Scientist: The target is 6-carboxy-5,6,7,8-tetrahydropterin synthase, a bacterial protein, shown here perhaps as a single domain.
Target sequence: MSKKIWRLTVRDEISAGHALRHYEGKCERLHGHNFAVELTVEGDKLTENVELLLDFKVLKRALKEELALLDHQIINEVPPFDRINPSSENISRHIFQNVARRLAADASACHVRVHSVSVSEKGAQTATYLELED
Starting binder sequence: QLKLKNLSKKERKELRFYERMKELMQEQRKEYEKSGDGPYTEEDYEEEEEFYEEFQEFLKKLKKSQ

This is the structural model for those sequences.
């Protein structure tokens, strides 16, 4: 028997610098490029009347506000990336966890859960973070 | 002529980003030249050129908005 759900996806991008520490025994050269970010949420309950899982405006705002903290920054200088490498894997987890907290704190959005966050570099290389249920 | 006091908060943040990136990229280039550790690759030059083009386009937009 299948579980029936909806997923909503929004996309945005930022311009930022980053460098990976300990890459081939060295710190990688600082790179500036666009990071494309895709946020997907899911749930099984629509609102009354309008019958939306969640208003896209709410979802877009949560992503935009989170990304504003990284946009036009050298990510290595933004905590926790002053301690952990600003890899696409770590950036996707960071965004996932922070957006999840924003939505959980929003009464209009706390009925959905974050399904995944994808972070793409150079248009073709994507890391996706999910938290699967046991 | 760029007048700094006329920049929005967002524009100042973006300008600081480009200036900081330029500074760090120049420092890293000097480190590569001193260390002798491998050449600057063609990809490295292309990325640097793209960055400077973006910076110049950004500056043009700031001047037009004034």
Structures and binding effects alike are computed, not measured, and may be mistaken. Does K13→R + E14→S + D44→W make the binder–target association less stable?

Colleague: No, the predicted stability is about the same, so the start remains the current lead. On the binder's first helix, K13 hydrogen-bonds to the backbone of target A68 and D71 and rests on Q73, and R13 does all of that too. S14 still touches target H72, as E14 did. On the second helix, W44 stays against target R29 but gives up D44's salt bridge to it, while binder E48 gains one. That exchange may be why little changes.

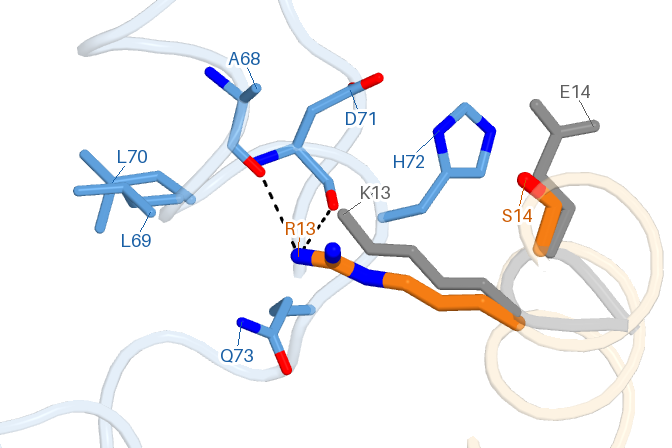
K13→R and E14→S beside target A68, D71, H72 and Q73, with the old side chains gray, the new ones orange and the target's residues blue. Each close-up shows one of several predicted models, with close polar atoms joined by dashes; the text counts only contacts that most of the models share.

Scientist: Can you tell me whether Y18→Q + Q28→M + D37→W + D44→R improves or worsens binding to the target?

Colleague: It is predicted to worsen it, by a wide margin. In the lead, Y18 lies on target H72, Q28 touches R29 and L30 and bonds to L30's backbone, and D37 and D44 form salt bridges with target K26 and R29. The variant gives no trustworthy docked arrangement, so its new contacts can't be read. A likely contributor is charge: two acids facing basic target residues are gone, and R44 would repel R29. The four mutations can't be separated.

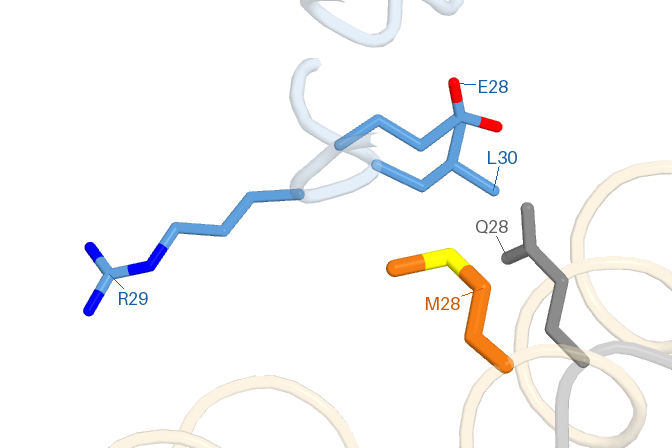
Q28→M beside target E28, R29 and L30.

Scientist: Characterise the binding outcome of F17→E + R20→D + L24→E + E47→L.

Colleague: Severely impaired binding, according to the prediction. F17, on the first helix, sits against target A16, H72, Q73 and I74. R20 pairs with target E77, L24 covers L30, and E47 on the second helix reaches R29, K122 and H31. No reliable pose comes out for the variant. Probably the new charges are at fault: D20 would face E77, acid against acid, and E17 and E24 replace greasy side chains at greasy contacts. Which mutation costs most is unknown.

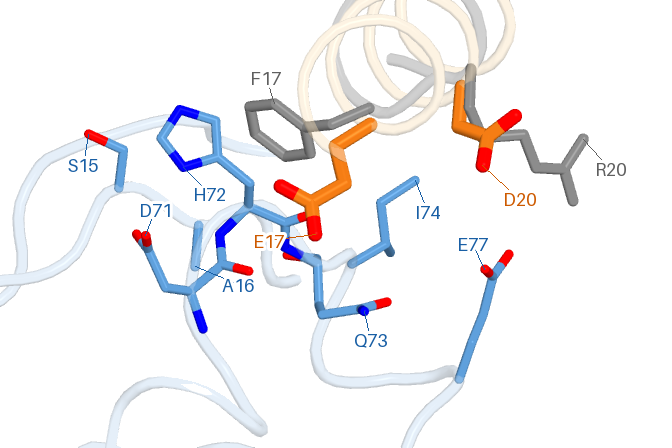
F17→E and R20→D, laid onto the earlier design's pose, near target A16, H72, Q73, I74 and E77.

Scientist: Is K13→R + R20→I + L24→T + E47→Y harmful or helpful to the complex with the target?

Colleague: Harmful, on the prediction, though less drastically than the previous variant. Again the model can't place the binder with confidence. K13→R was tolerated in the first variant, so suspicion shifts to the other three. I20 can't form R20's salt bridge with target E77, T24 is smaller and more polar than the leucine that covers L30, and Y47 lacks the negative charge that E47 offers target R29 and K122. The loss of charge pairing is a plausible reason, not a proven one.

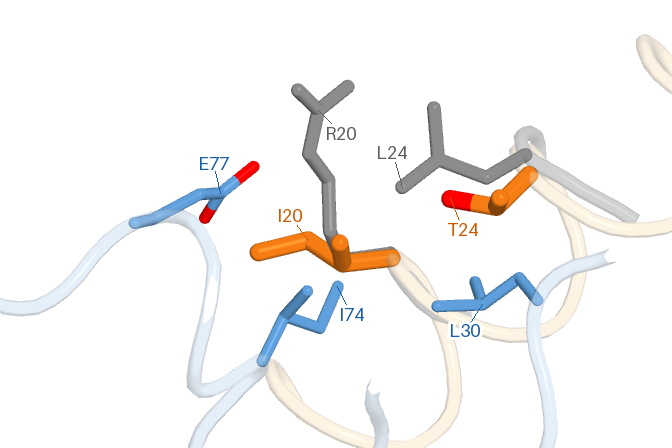
R20→I and L24→T, laid onto the earlier design's pose, near target L30, I74 and E77.

Scientist: Where does the F17→R + Y18→E + M21→L + Q28→E variant land relative to the current lead?

Colleague: Below it, by prediction. All four positions are on the first helix. F17 and Y18 put aromatic rings on target H72, M21 fills in among G17, L30 and I74, and Q28 bonds to L30's backbone. The variant's own pose is too uncertain to interpret. Replacing two neighbouring aromatics with charged side chains probably hurts, but M21→L and Q28→E may contribute as well.

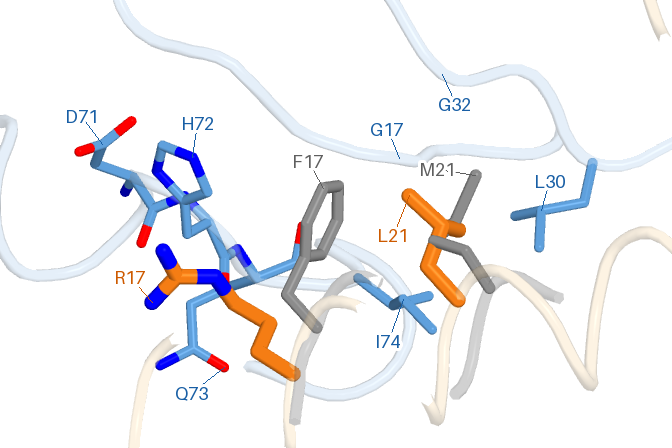
F17→R and M21→L, laid onto the earlier design's pose, near target G17, L30, H72, Q73 and I74.

Scientist: Does L2→I + L24→I + G38→R bring about stronger binding than that of the current lead?

Colleague: Yes, much stronger binding is predicted, and all three mutations carry forward into a new lead. Residue 2 touches nothing on the target before or after, and I24 still covers target L30. The visible change is in the loop between the helices. G38 had no target contact, whereas R38 lies on K26, its side chain bonds to the backbone of C27, and its own backbone bonds to R29. These new bonds plausibly outweigh the repulsion from basic K26 and R29, and the loss of D44's contacts with R29. The gain still belongs to the set, since no variant isolates R38.

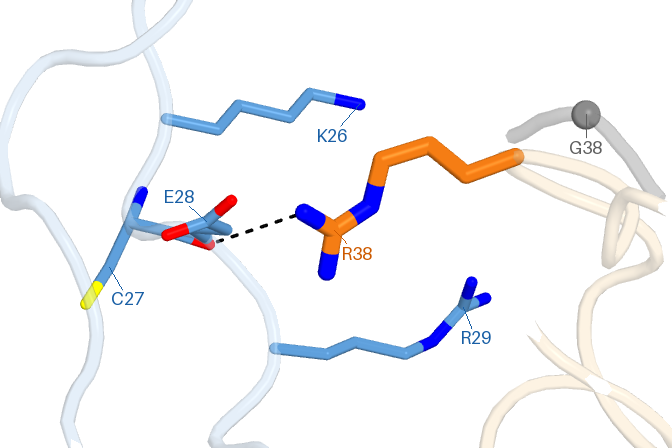
G38→R beside target K26, C27, E28 and R29.

Scientist: Does F17→H + M21→A + R38→Q make the association less stable?

Colleague: Yes, the complex is predicted to be far less stable, and the lead stands. H17 keeps target H72 and bonds to its backbone, but loses A16 and Q73. A21 only grazes L30 and I74, where M21 also reached G17 and H31. Q38 stays on K26 and keeps its backbone bond to R29, without R38's bond to C27's backbone. New contacts from D44 to R29 and E47 to H31 don't compensate. The small alanine probably leaves the greasy patch poorly filled, though the three changes came together.

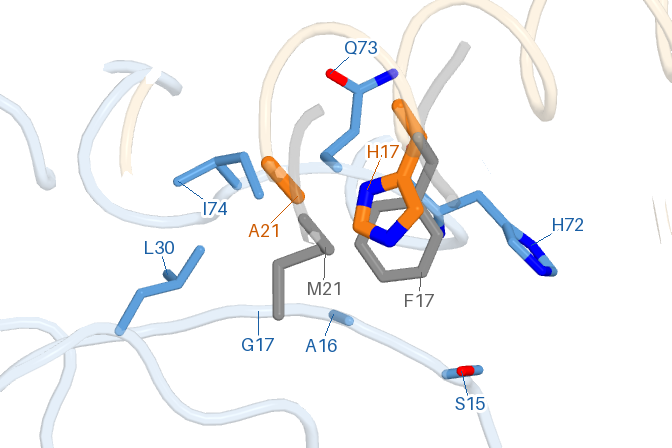
F17→H and M21→A beside target A16, G17, L30, H72, Q73 and I74.

Scientist: Does I24→L + Q28→R + Y32→W + D37→N improve or worsen binding?

Colleague: The prediction says it worsens it greatly. L24 still covers target L30, so that swap looks mild. R28 keeps L30 but loses R29 and the bond to L30's backbone. N37 touches K26 without D37's salt bridge, and W32 merely brushes C27, as Y32 did R29. D44 and E47 gain salt bridges to R29, yet the variant falls well short. One likely factor is excess positive charge, with R28 added and D37's negative charge removed near basic K26 and R29.

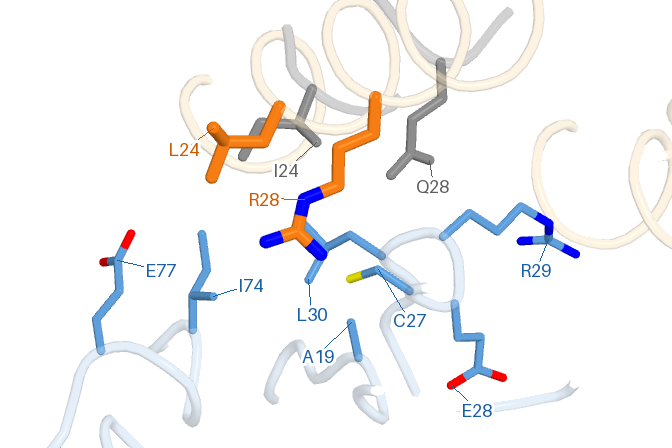
I24→L and Q28→R beside target C27, R29, L30 and I74.

Scientist: How would you characterise the binding outcome of Y18→K + M21→L + I24→V?

Colleague: Strongly impaired binding, again as a prediction. Y18 lies on target H72 and hydrogen-bonds to it; K18 has no steady contact at all. L21 holds only L30, losing G17, H31 and I74, while V24 stays on L30. K13 trades its backbone bonds to A68 and D71 for a salt bridge with D71. The shorter, branched leucine seems unable to cover what methionine does, but the loss of the tyrosine ring is tangled up with it.

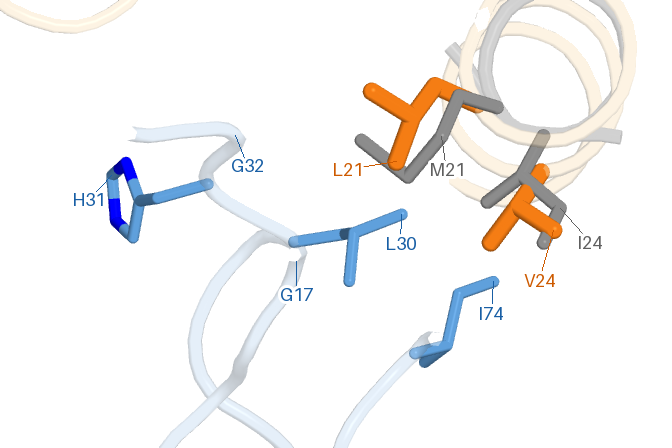
M21→L and I24→V beside target G17, L30, H31 and I74.

Scientist: Is F17→Y + Q26→E + Y32→G + E47→N harmful or helpful?

Colleague: Helpful, the prediction says, and plainly so; all four mutations join the lead. Y17 keeps F17's contacts with target A16, H72 and Q73, and its side chain adds a bond to G17's backbone. Residue 26 touches nothing either way, and G32 grazes R29 just as Y32 did. N47 settles on H31, where E47 had only slight contacts. D44 regains its salt bridge with R29. Tyrosine's added polar group is a reasonable explanation, though the credit is shared.

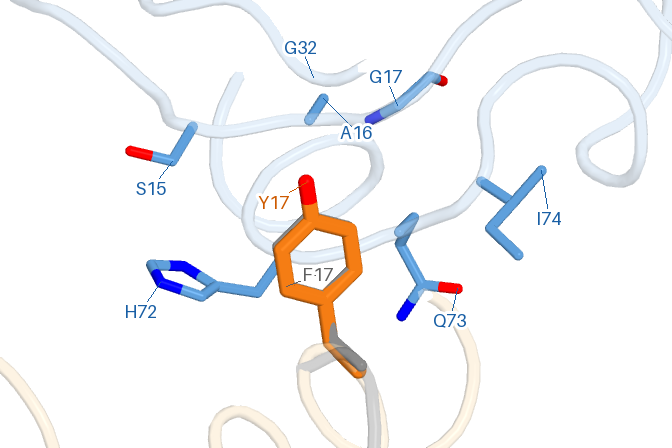
F17→Y beside target A16, G17, H72, Q73 and I74.

Scientist: Where does the Q28→N + R38→A + P39→K + E54→Q variant land against the current lead?

Colleague: Below it, in the prediction. N28 still touches target R29 but loses L30 and the bond to its backbone. A38 keeps only its own backbone bond to R29, without R38's hold on K26 and C27. K39 retains P39's backbone bond to R29. On the second helix, Q54 brushes S15 where E54 bonded to it. The shorter side chains at 28 and 38 probably reach too little, though no single mutation can be blamed.

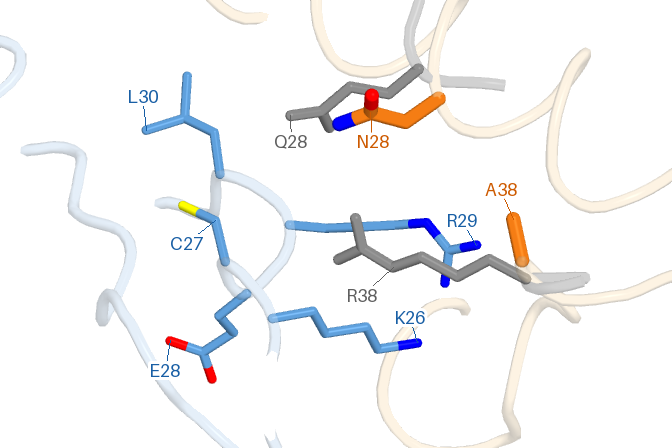
Q28→N and R38→A beside target K26, C27, R29 and L30.

Scientist: Does E19→K + E57→R + L59→K bring about stronger binding than that of the lead?

Colleague: No, predicted binding matches the lead, which is kept. Residue 19 on the first helix and residues 57 and 59 on the second have no steady target contact before or after. Even reversing charge at 19 and 57 changes little, presumably because nothing on the target is near enough to feel it strongly.

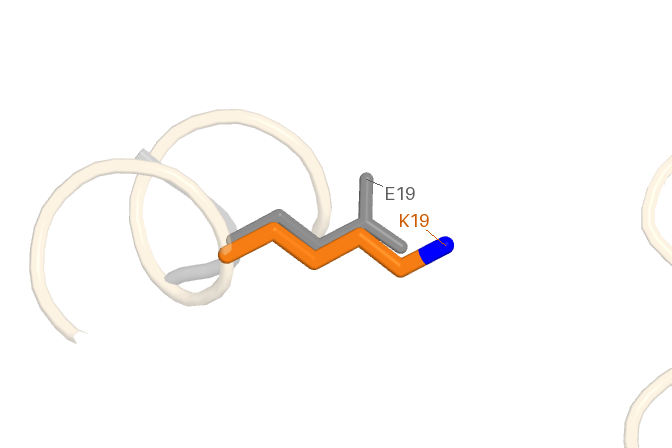
E19→K, with no target residue close enough to be drawn.

Scientist: Does K13→N + Y17→Q + M21→S + P39→E make the association less stable?

Colleague: Yes, far less stable by prediction, with no dependable pose. Q17 can't supply Y17's aromatic ring for target A16, H72 and Q73, and S21 is small and polar where M21 covers G17, L30, H31 and I74. Losing both greasy contacts is the likeliest reason, but N13 and E39 changed too.

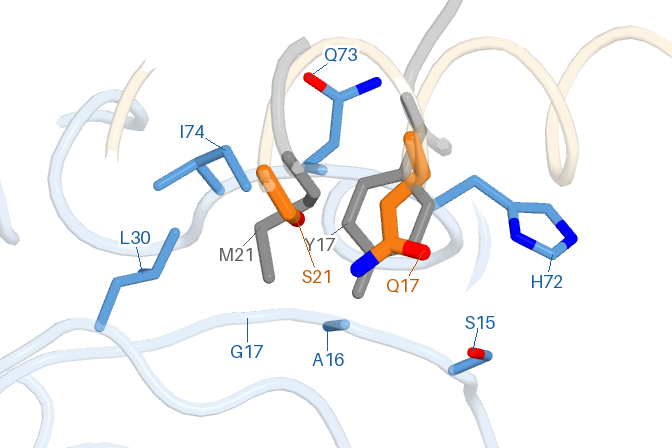
Y17→Q and M21→S beside target A16, G17, L30, H72, Q73 and I74.

Scientist: And G32→A + G36→E + Y40→F + E57→K: does it improve or worsen binding?

Colleague: Neither; it looks neutral in the prediction, and the lead is unchanged. A32 grazes target R29 as G32 did, and F40, in the loop, stays against R29 like Y40. Residues 36 and 57 touch nothing. E54 loses its bond to S15 without visible cost. At 40 the aromatic ring probably matters more than the hydroxyl.

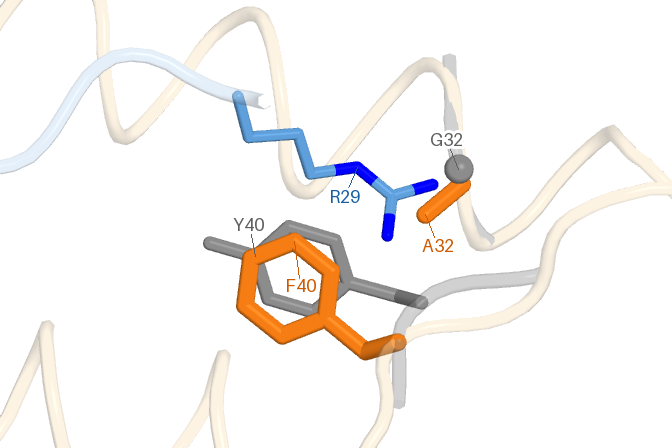
G32→A and Y40→F beside target R29.

Scientist: What is the binding outcome of K13→T + D37→T + N47→H?

Colleague: Essentially unchanged binding is predicted, so the lead stays. T13 loses K13's bonds to the backbone of target A68 and D71 and only skims H72 and Q73. The contacts don't explain why that costs so little. T37 grazes K26 as D37 does here, and H47 still rests on H31, perhaps because both residues at 47 are polar and similar enough in reach.

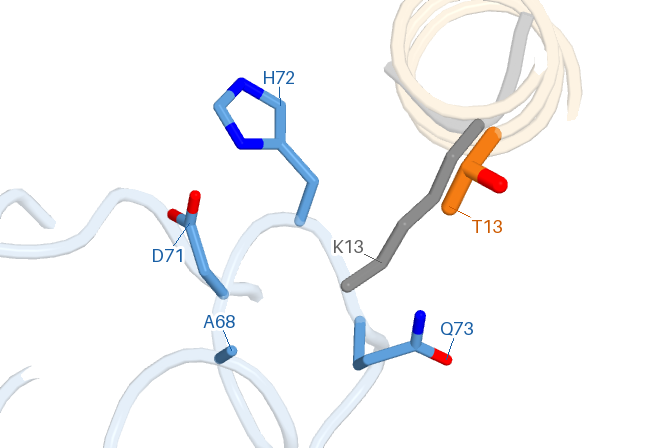
K13→T beside target A68, D71, H72 and Q73.

Scientist: Is M21→P + I24→Y + R38→L + D44→G harmful or helpful?

Colleague: Harmful, and severely so, in the prediction; the pose can't be trusted either. M21 and I24 cover the greasy patch around target L30, R38 holds K26, C27 and R29, and D44 pairs with R29. Proline tends to disrupt helices, so P21 is a likely culprit, but L38 and G44 also remove polar contacts.

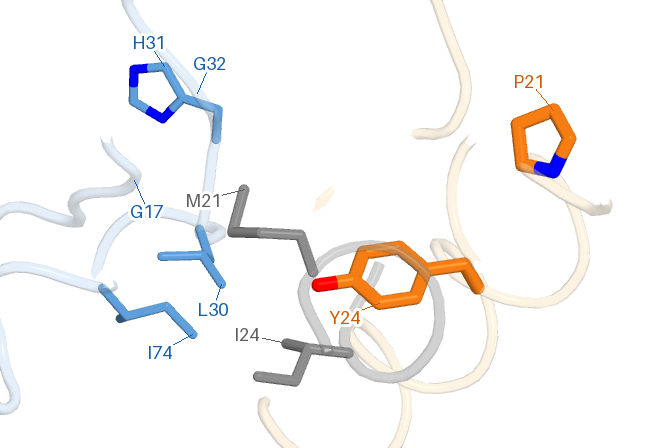
M21→P and I24→Y, laid onto the earlier design's pose, near target G17, L30, H31 and I74.

Scientist: Which design finishes as the best overall?

Colleague: The one carrying L2→I, L24→I and G38→R, then F17→Y, Q26→E, Y32→G and E47→N. It is predicted to bind far better than the start.
Final binder sequence: QIKLKNLSKKERKELRYYERMKEIMEEQRKEGEKSGDRPYTEEDYENEEEFYEEFQEFLKKLKKSQ

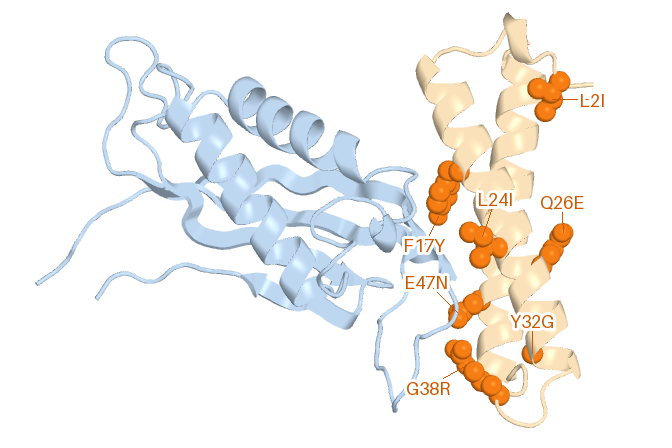
The whole final complex, with the target pale blue, the binder pale orange and the side chains that differ from the start shown as orange spheres.

Scientist: So what does this target want from a binder?

Colleague: The predictions favor a first helix that presents a ring at 17, tyrosine or phenylalanine, to target A16, H72 and Q73. Histidine, glutamine and charged residues there all appear in losing variants. They also favor tyrosine at 18 for H72, and methionine at 21 for G17, L30, H31 and I74; even leucine at 21 appears only in losers. Position 24 wants a modest greasy side chain over L30, with isoleucine in the lead. R20 suits E77, and Q28 suits L30's backbone.

In the loop, R38 is favored despite its basic neighbours, and an aromatic at 40 suits R29. On the second helix, an acid at 44 pairs with R29, though tryptophan was tolerated there in the starting design. Position 47 accepts asparagine or histidine.

Avoid acids facing E77, extra positive charge near K26 and R29 unless it earns bonds as R38 seems to, and small or helix-breaking residues at 21. Position 13 is forgiving toward arginine and threonine, and 19, 57 and 59 are free to vary. Most of these mutations were tested in groups, so each position's share remains an inference.